# Replacements in a minibinder against an AsnC family transcriptional regulator

Target, an AsnC family transcriptional regulator from Actinomycetota (possibly one domain of it): MTGRLPPAPAEVPTWTFLSNHAHVLLCIAQDSEVRLAEIARRVGIGERAVHSIVTDLVNAGYVERNKQGRNNVYSVNLDRPLRHPLESDHKIAEIFRPLTKRAR

Starting minibinder, 93 residues: SKEEIEEDIEEAARGTSRILNDVGKKVSKRVKEQAERTFEAILRWASGEGTEATAQAAAEGFAAENAKDPKAQAIINLFGNLLLVISTLKAQQ

The predicted pose of the binder on its target:
């Protein structure tokens, strides 16, 4: 169950409860071999948007993407700081580590 | 186990509390007090003493009141992330 957002304009609501980046990261943390189509289904966005978000996460150092045969295998780096300047002294692990303990 | 899930929820709440305390030093007193009240509503849901609906309404109210404040955006996102983590863990029970 994802968090609920009020009905909002498609592009720029005044606020949102849930970052799509955080939701995508969660999917990857729970299944290192997850397919982009499954992420798209869980998050409720298009595969192109998922690919863009995964690229953002890789470029920022939160996710490593490797090939294993024909498939991508991901790892999550929880030691990276949060992105907002007021939170950058804190690591994403402070929020997300509990979810990675029980993956499987 | 249910006890392990509850411990995981508490760990996420503690992580959020540490971040909120730090960010709270960097925002106005009014924003900080509003965030603390919102966080309390979320903790009540997390512990089973409140509801998801009440926690979501508190976070929505905080976001609406502070929608145009770039510093408060960090806290708005923080609450959204915590709500996601709690709902995910409770769904595993």
């Amino acid at each position: 169950m994802t968090g609920r957002l009020p009905p909002a304009p498609a592009e720029v609501p005044t606020w949102t409860f849930l970052s799509n980046h955080a939701h995508v990261l969660l999917c990857i943390a729970q299944d290192s071999e997850v397919r982009l189509a499954e992420i798209a289904r869980r998050v409720g966005i298009g595969e192109r948007a998922v690919h863009s978000i995964v690229t953002d996460l890789v470029n920022a150092g939160y996710v490593e993407r490797n090939k294993q045969g024909r498939n991508n295998v991901y790892s999550v780096n929880l030691d990276r700081p949060l992105r907002h300047p007021l939170e950058s002294d804190h690591k994403i692990a402070e929020i997300f580590r509990p979810l990675t303990k029980r993956a499987r | 186990s249910k006890e392990e899930i509850e411990e995981d929820i508490e760990e996420a709440a503690r992580g959020t509390s540490r971040i909120l305390n730090d960010v709270g030093k960097k925002v106005s007193k009014r924003v900080k007090e509003q965030a603390e009240r919102t966080f309390e509503a979320i903790l009540r849901w997390a512990s089973g003493e409140g509801t998801e609906a009440t926690a979501q309404a508190a976070a929505e109210g905080f976001a609406a009141e502070n929608a145009k404040d770039p510093k408060a955006q960090a806290i708005i996102n923080l609450f959204g992330n915590l709500l996601l983590v709690i709902s995910t863990l409770k769904a595993q029970q």

The site combined a largely hydrophobic helical surface of the target, including Leu26, Ile95, Phe96, Pro98 and Leu99, with loops bearing Trp15, Phe17, His84 and Leu86. Binder helices 1 and 4 covered most of it, while helix 3 met the aromatic loop residues. Helix 1 also formed salt bridges with target Glu94, Lys101 and Arg102.

All structures and effects were predicted computationally, with nothing measured in a laboratory. Each mutant was made from the best design so far, the parent sequence, and its replacements were carried forward only if it improved on that parent.

## 1. Q56R

Variant Q56R was predicted to preserve affinity. In binder helix 3, Gln56 had only grazed target Phe17, and arginine found no lasting partner, suggesting that this position contributed little.

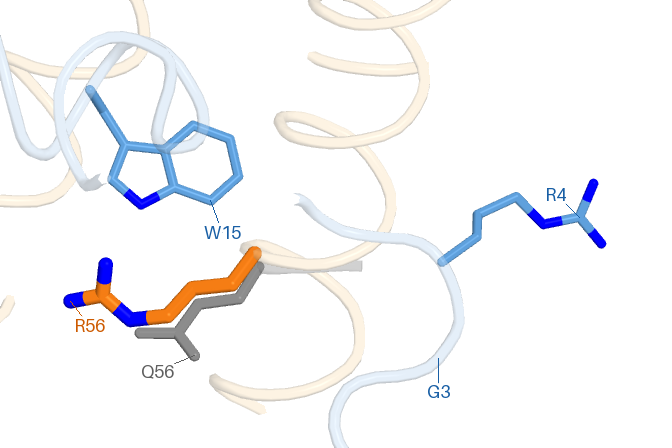
Q56R with target Gly3, Arg4 and Trp15, showing the old side chain in gray, the new one in orange and target residues in blue. The close-ups each come from a single predicted structure, whose polar contacts are dashed; the text counts only contacts that most of the models share.

## 2. I19Q, E60W, K71V

With I19Q, E60W and K71V in place, the binder was predicted to underperform the parent sequence. Binder Ile19 had rested against target Glu87, His90, Glu94 and Ile95, binder Glu60 against target Trp15 and Phe17, and binder Lys71 against target Leu86. The mutant could not be placed reliably, and no single replacement could be blamed.

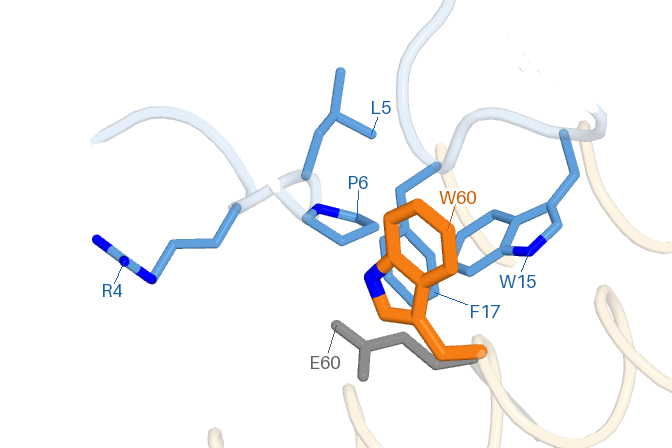
E60W laid onto the parent's pose, with target Pro6, Trp15 and Phe17.

## 3. A12S

The A12S mutant, built from the parent sequence, was the weaker predicted binder. Ala12 in binder helix 1 had lightly touched target Glu94, Ile95 and Pro98. A hydroxyl there may have lacked a partner in this setting, but the mutant complex was too uncertain to tell.

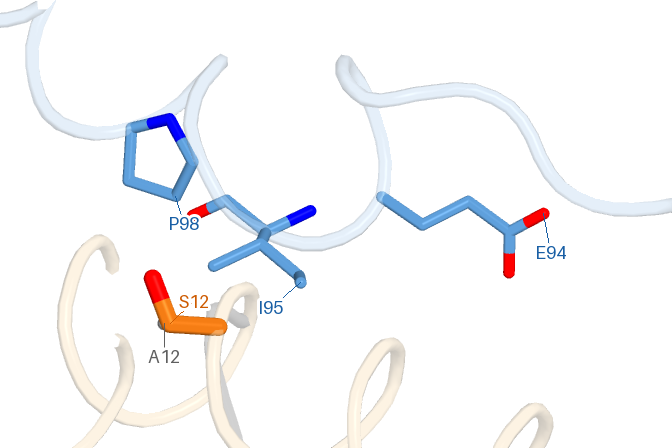
A12S laid onto the parent's pose, with target Glu94, Ile95 and Pro98.

## 4. L78N

Variant L78N was computed to lower affinity. Leu78 in binder helix 4 had lain against target Ile95. No dependable mutant complex emerged, but a polar amide was probably a poor substitute in this hydrophobic pairing.

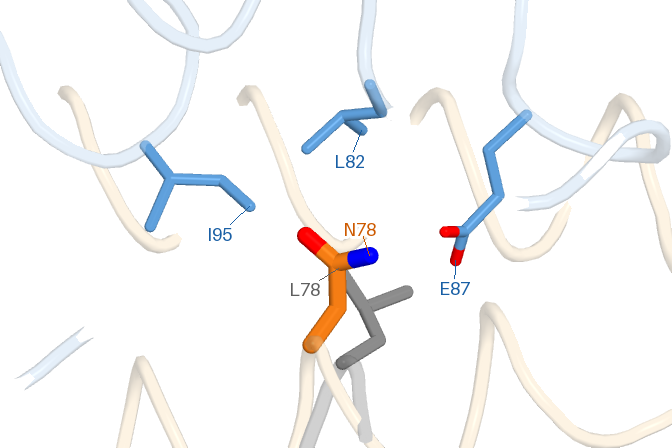
L78N overlaid on the parent's pose, with target Leu82, Glu87 and Ile95.

## 5. S87A

With S87A in place, the binder was predicted to match the parent sequence. Neither side chain at this helix 4 position engaged the target consistently, so the hydroxyl appeared dispensable.

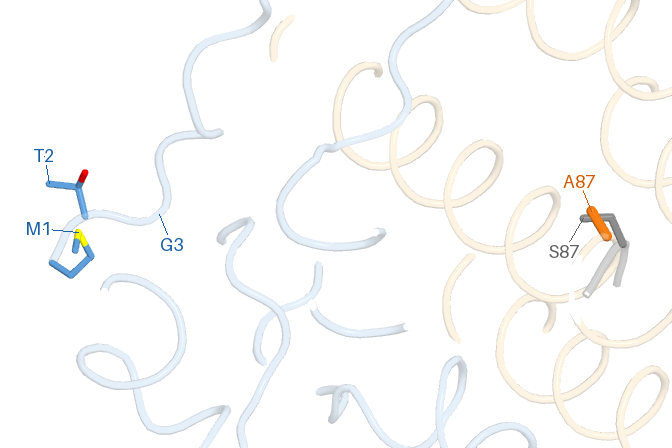
S87A with target Met1, Thr2 and Gly3.

## 6. A67G

The A67G mutant was modelled as neither stronger nor weaker than the parent sequence. This binder loop position made no persistent target contact before or after. Elsewhere, binder Glu4 lost its salt bridge with target Arg102, which suggested that the bridge mattered little.

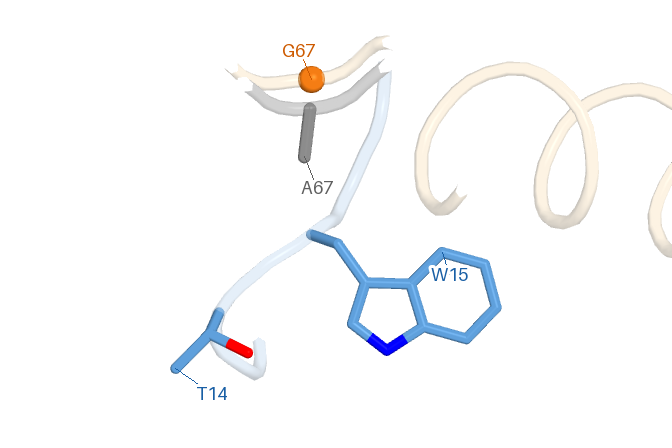
A67G with target Thr14 and Trp15.

## 7. D8E, E11M, V85A

The variant combining D8E, E11M and V85A was predicted to have lower affinity. Binder Asp8 and Glu11 had both contacted target Pro98 and formed salt bridges with target Arg102 and Lys101, respectively. Binder Val85 had sat against target Phe96 and Leu99. Alanine may have left a hydrophobic gap there, but the mutant's placement was unreliable and the effects could not be separated.

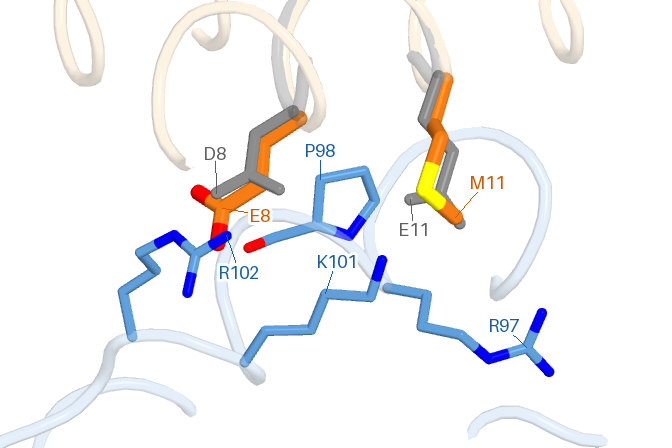
D8E and E11M laid onto the parent's pose, with target Arg97, Pro98, Lys101 and Arg102.

## 8. Q56R, E60Q, T88M

With Q56R, E60Q and T88M in place, the binder was predicted to outperform the parent sequence, and it became the new parent. In binder helix 4, Thr88 had reached only target Leu99, whereas the longer, nonpolar Met88 also reached target Leu26. In helix 3, Arg56 and Gln60 held no steady contacts in this model, although Glu60 had lain against target Trp15 and Phe17. Fuller hydrophobic packing by methionine was a plausible cause, but T88M was never tested alone, and removing the charge at position 60 could also have contributed.

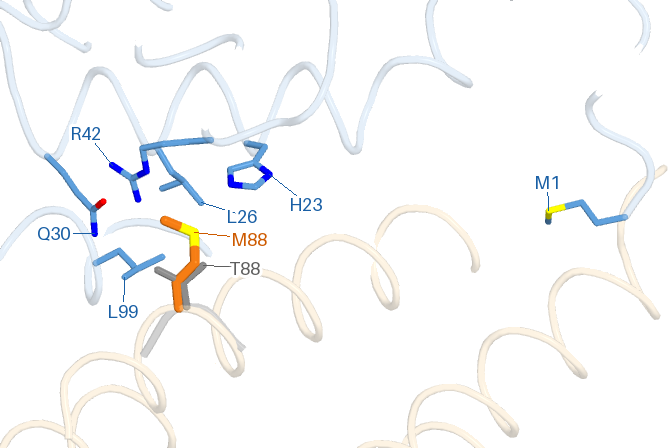
T88M with target His23, Leu26, Gln30 and Leu99.

## 9. A12S

Built from the new parent sequence, the A12S mutant was by far the weaker predicted binder. Binder Ala12 had still only brushed target Glu94, Ile95 and Pro98. The serine mutant again gave no trustworthy complex, and the contacts did not explain the size of the loss.

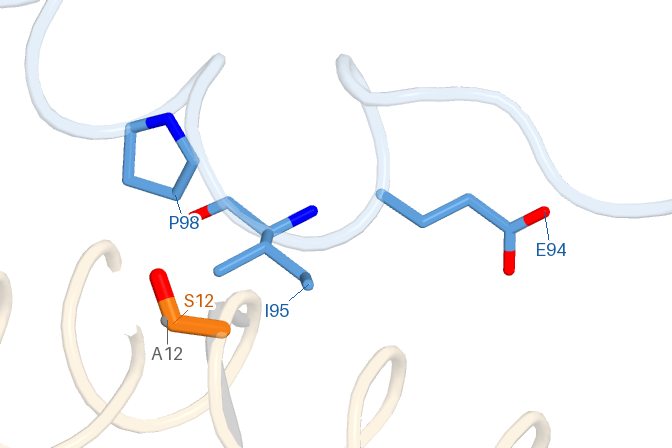
A12S overlaid on the parent's pose, beside target Glu94, Ile95 and Pro98.

## 10. E11F

Variant E11F was predicted to enhance affinity and was carried forward. In binder helix 1, Glu11 had touched target Pro98 and paired with target Lys101. Phenylalanine gave up that salt bridge and spread across target Glu94, Arg97 and Pro98. Its ring probably suited the nonpolar surface offered by proline and the aliphatic parts of the charged side chains.

The interface also shifted elsewhere. Binder Leu89 gained contact with target Pro98, binder Leu78 lost contact with target Ile95, and binder Glu4 and Asp8 lost their salt bridges with target Arg102. Packing thus appeared more valuable than charge pairing at this edge.

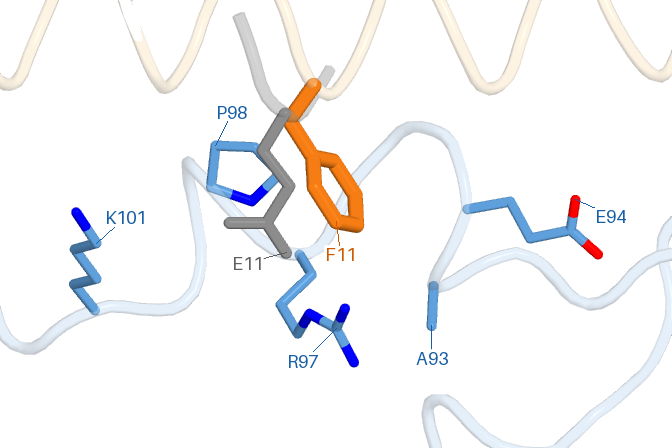
E11F with target Glu94, Arg97, Pro98 and Lys101.

## 11. K71Q

With K71Q in place, the binder matched the parent sequence in the prediction. Glutamine, like lysine, leaned on target Leu86 from the start of binder helix 4, so the positive charge seemed unnecessary.

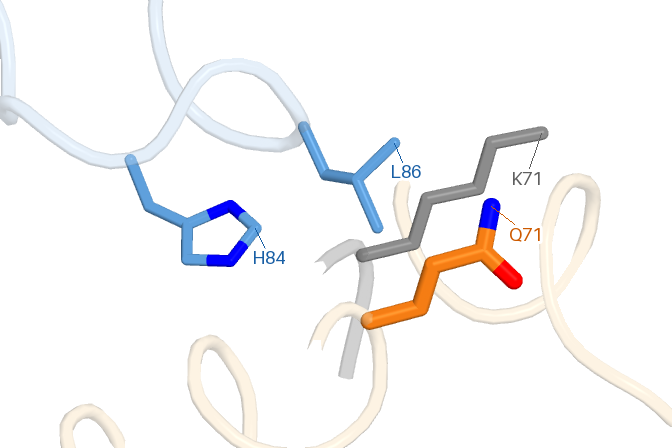
K71Q with target His84 and Leu86.

## 12. A12S

The A12S mutant, built from the parent sequence containing Phe11, was the stronger predicted binder and became the new parent. Binder Ala12 had only skimmed target Glu94 and Ile95. Serine packed against Ile95 and formed a hydrogen bond to its backbone, and binder Leu78 regained contact with the same residue.

This mutant differed from mutant 9 only by E11F. The neighbouring phenylalanine may have seated helix 1 so that the hydroxyl could reach a partner, turning a previously harmful replacement into a useful one.

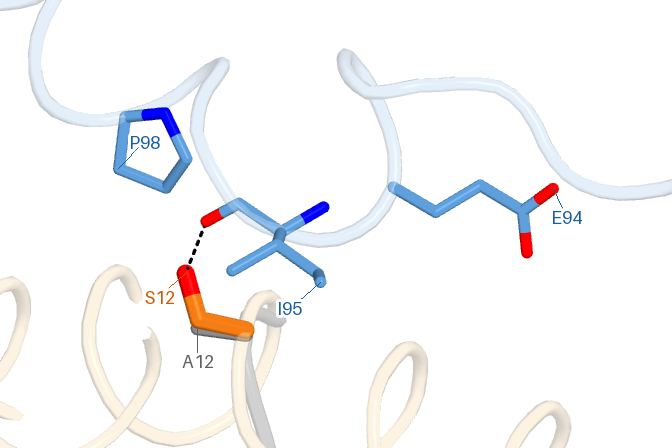
A12S with target Glu94, Ile95 and Pro98.

## 13. T16N, A74V, L84V

The variant combining T16N, A74V and L84V was computed to have much lower affinity. Binder Thr16 had grazed target Ile95, binder Ala74 had fitted against target His84 and Glu87, and binder Leu84 against target Ala22, His23 and Leu26. Valine could have crowded position 74 and underfilled position 84, and all the new residues favor helices less than those they replaced. Without a credible mutant complex, the cause remained unresolved.

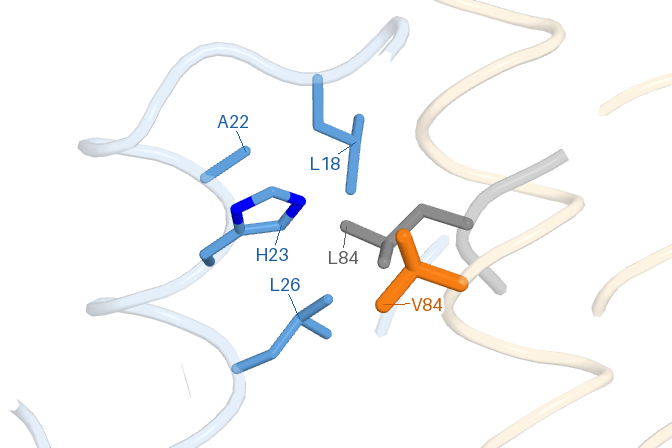
L84V with target Leu18, Ala22, His23 and Leu26.

## 14. A74G

With A74G in place, the binder was predicted to fall far short of the parent sequence. Glycine removed the methyl group that had met target His84 and Glu87, and the binding arrangement became uncertain. Lost packing, a more flexible helix 4, or both could have been responsible.

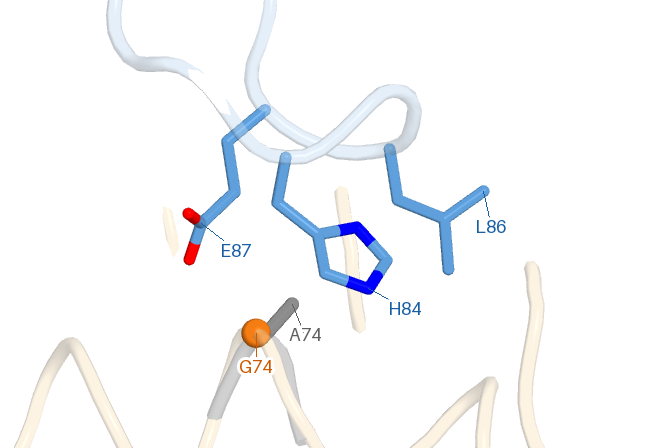
A74G laid onto the parent's pose, with target His84, Leu86 and Glu87.

## 15. K71I, I76K, N81G

The mutant carrying K71I, I76K and N81G was a much weaker predicted binder than the parent sequence. Within binder helix 4, Lys71 had contacted target Leu86 and Asn81 had contacted target Phe96, while Ile76 had no regular target partner. The mutant had no reliable placement. Glycine could have cost packing, and lysine at position 76 could have disturbed the binder's own fold, but this mutant isolated none of its replacements.

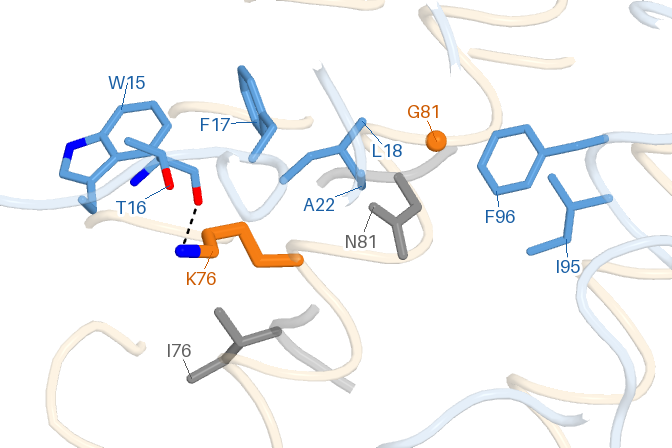
N81G and I76K with target Trp15, Phe17, Leu18, Ile95 and Phe96.

## 16. F11W, G15K, I19K

Together, F11W, G15K and I19K were predicted to lower affinity sharply. Binder Phe11 had covered target Glu94, Arg97 and Pro98, and binder Gly15 had just reached target Glu94. Binder Ile19 had nestled among target Leu82, Glu87, His90 and Ile95. Added bulk and charge may have disrupted this close-fitting face of helix 1, although the mutant complex was too uncertain to show how.

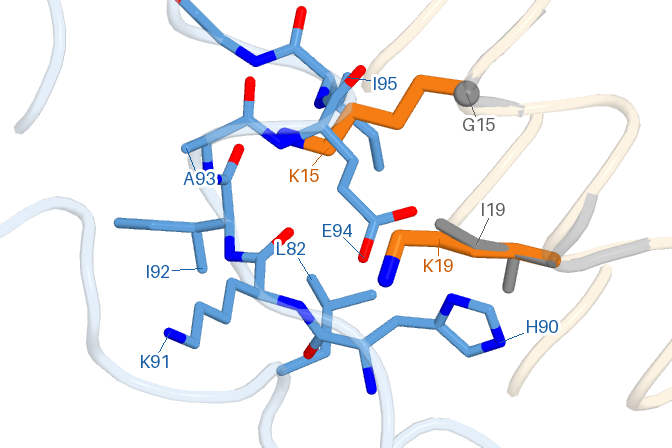
I19K and G15K laid onto the parent's pose, with target Leu82, His90, Glu94 and Ile95.

## 17. K71I

With K71I alone, the binder was predicted to underperform the parent sequence by a wide margin. Isoleucine still touched target Leu86, but binder Lys26 lost its contact with that residue, and binder Leu78 parted from target Ile95. Since unbranched glutamine had been tolerated, branching near the backbone may have altered how the helices sat. This replacement could also have contributed to the loss in mutant 15, as could the similarly branched valine in mutant 2.

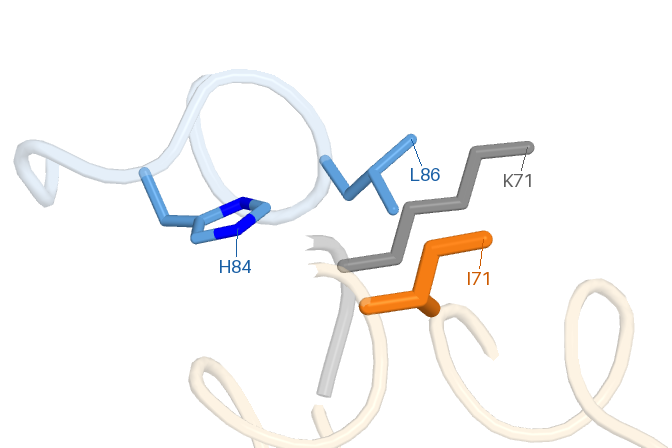
K71I with target His84 and Leu86.

## 18. E10Q

The E10Q mutant was expected to bind about as strongly as the parent sequence. Neither residue at this helix 1 position maintained a target contact, consistent with the charge being unimportant to the interface.

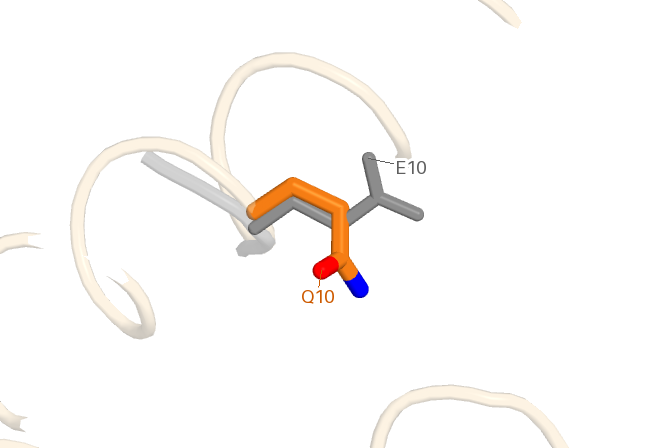
E10Q, with no target residue close enough to be drawn.

## 19. R56Q

Variant R56Q was predicted to preserve affinity, so Arg56 stayed in the parent sequence. Arginine had lacked a stable target partner, and the restored glutamine only brushed target Trp15. Together with mutant 1, this suggested that the gain in mutant 8 came from E60Q, T88M or both.

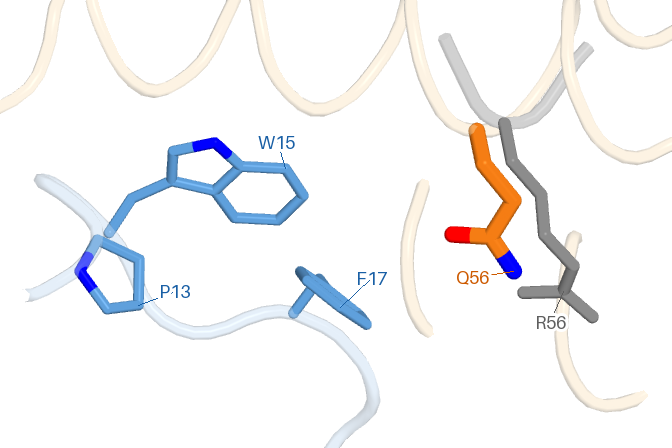
R56Q with target Pro13, Trp15 and Phe17.

## Final design and target preferences

The best design was mutant 12, which carried E11F, A12S, Q56R, E60Q and T88M. It was predicted to bind far better than the starting design, and its interface was modelled with confidence.

Final sequence: SKEEIEEDIEFSARGTSRILNDVGKKVSKRVKEQAERTFEAILRWASGEGTEATARAAAQGFAAENAKDPKAQAIINLFGNLLLVISMLKAQQ

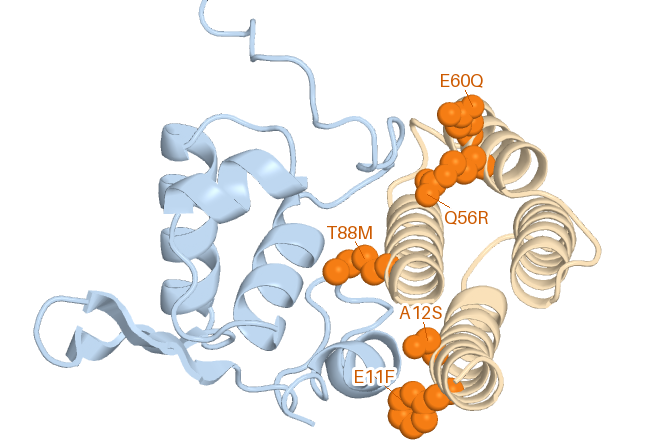
The whole final complex, with the target in pale blue, the binder in pale orange and side chains that differ from the start as orange spheres.

On binder helix 4, the predictions favored a well-filled hydrophobic face. Leu78, Leu84, Val85, Met88 and Leu89 together covered target Leu26, Ile95, Phe96, Pro98 and Leu99, with binder Asn81 also against target Phe96. Near the target's His84 to Glu87 loop, they favored alanine at binder position 74 and a long side chain unbranched near the backbone, lysine or glutamine, at 71. Binder Pro70 added a backbone hydrogen bond to target His84, and binder Val23 and Lys26 met target Leu86.

On helix 1, they favored phenylalanine at position 11 and, only alongside it, a small hydrogen-bonding serine at 12. Hydrophobic Ile19 was retained, as were the salt bridge from binder Arg18 to target Glu94 and the hydrogen bond from binder Asp22 to target His90. On helix 3, Ala59 and Gln60 lay against the target's aromatic loop in the final model, although the Gln60 contact was not seen in every model.

The single replacements tried at binder positions 10, 56, 67 and 87 made little difference, and salt bridges to target Lys101 and Arg102 appeared expendable. The predictions argued against polar asparagine at binder position 78, glycine at 74, isoleucine at 71, and serine at 12 without the neighbouring phenylalanine.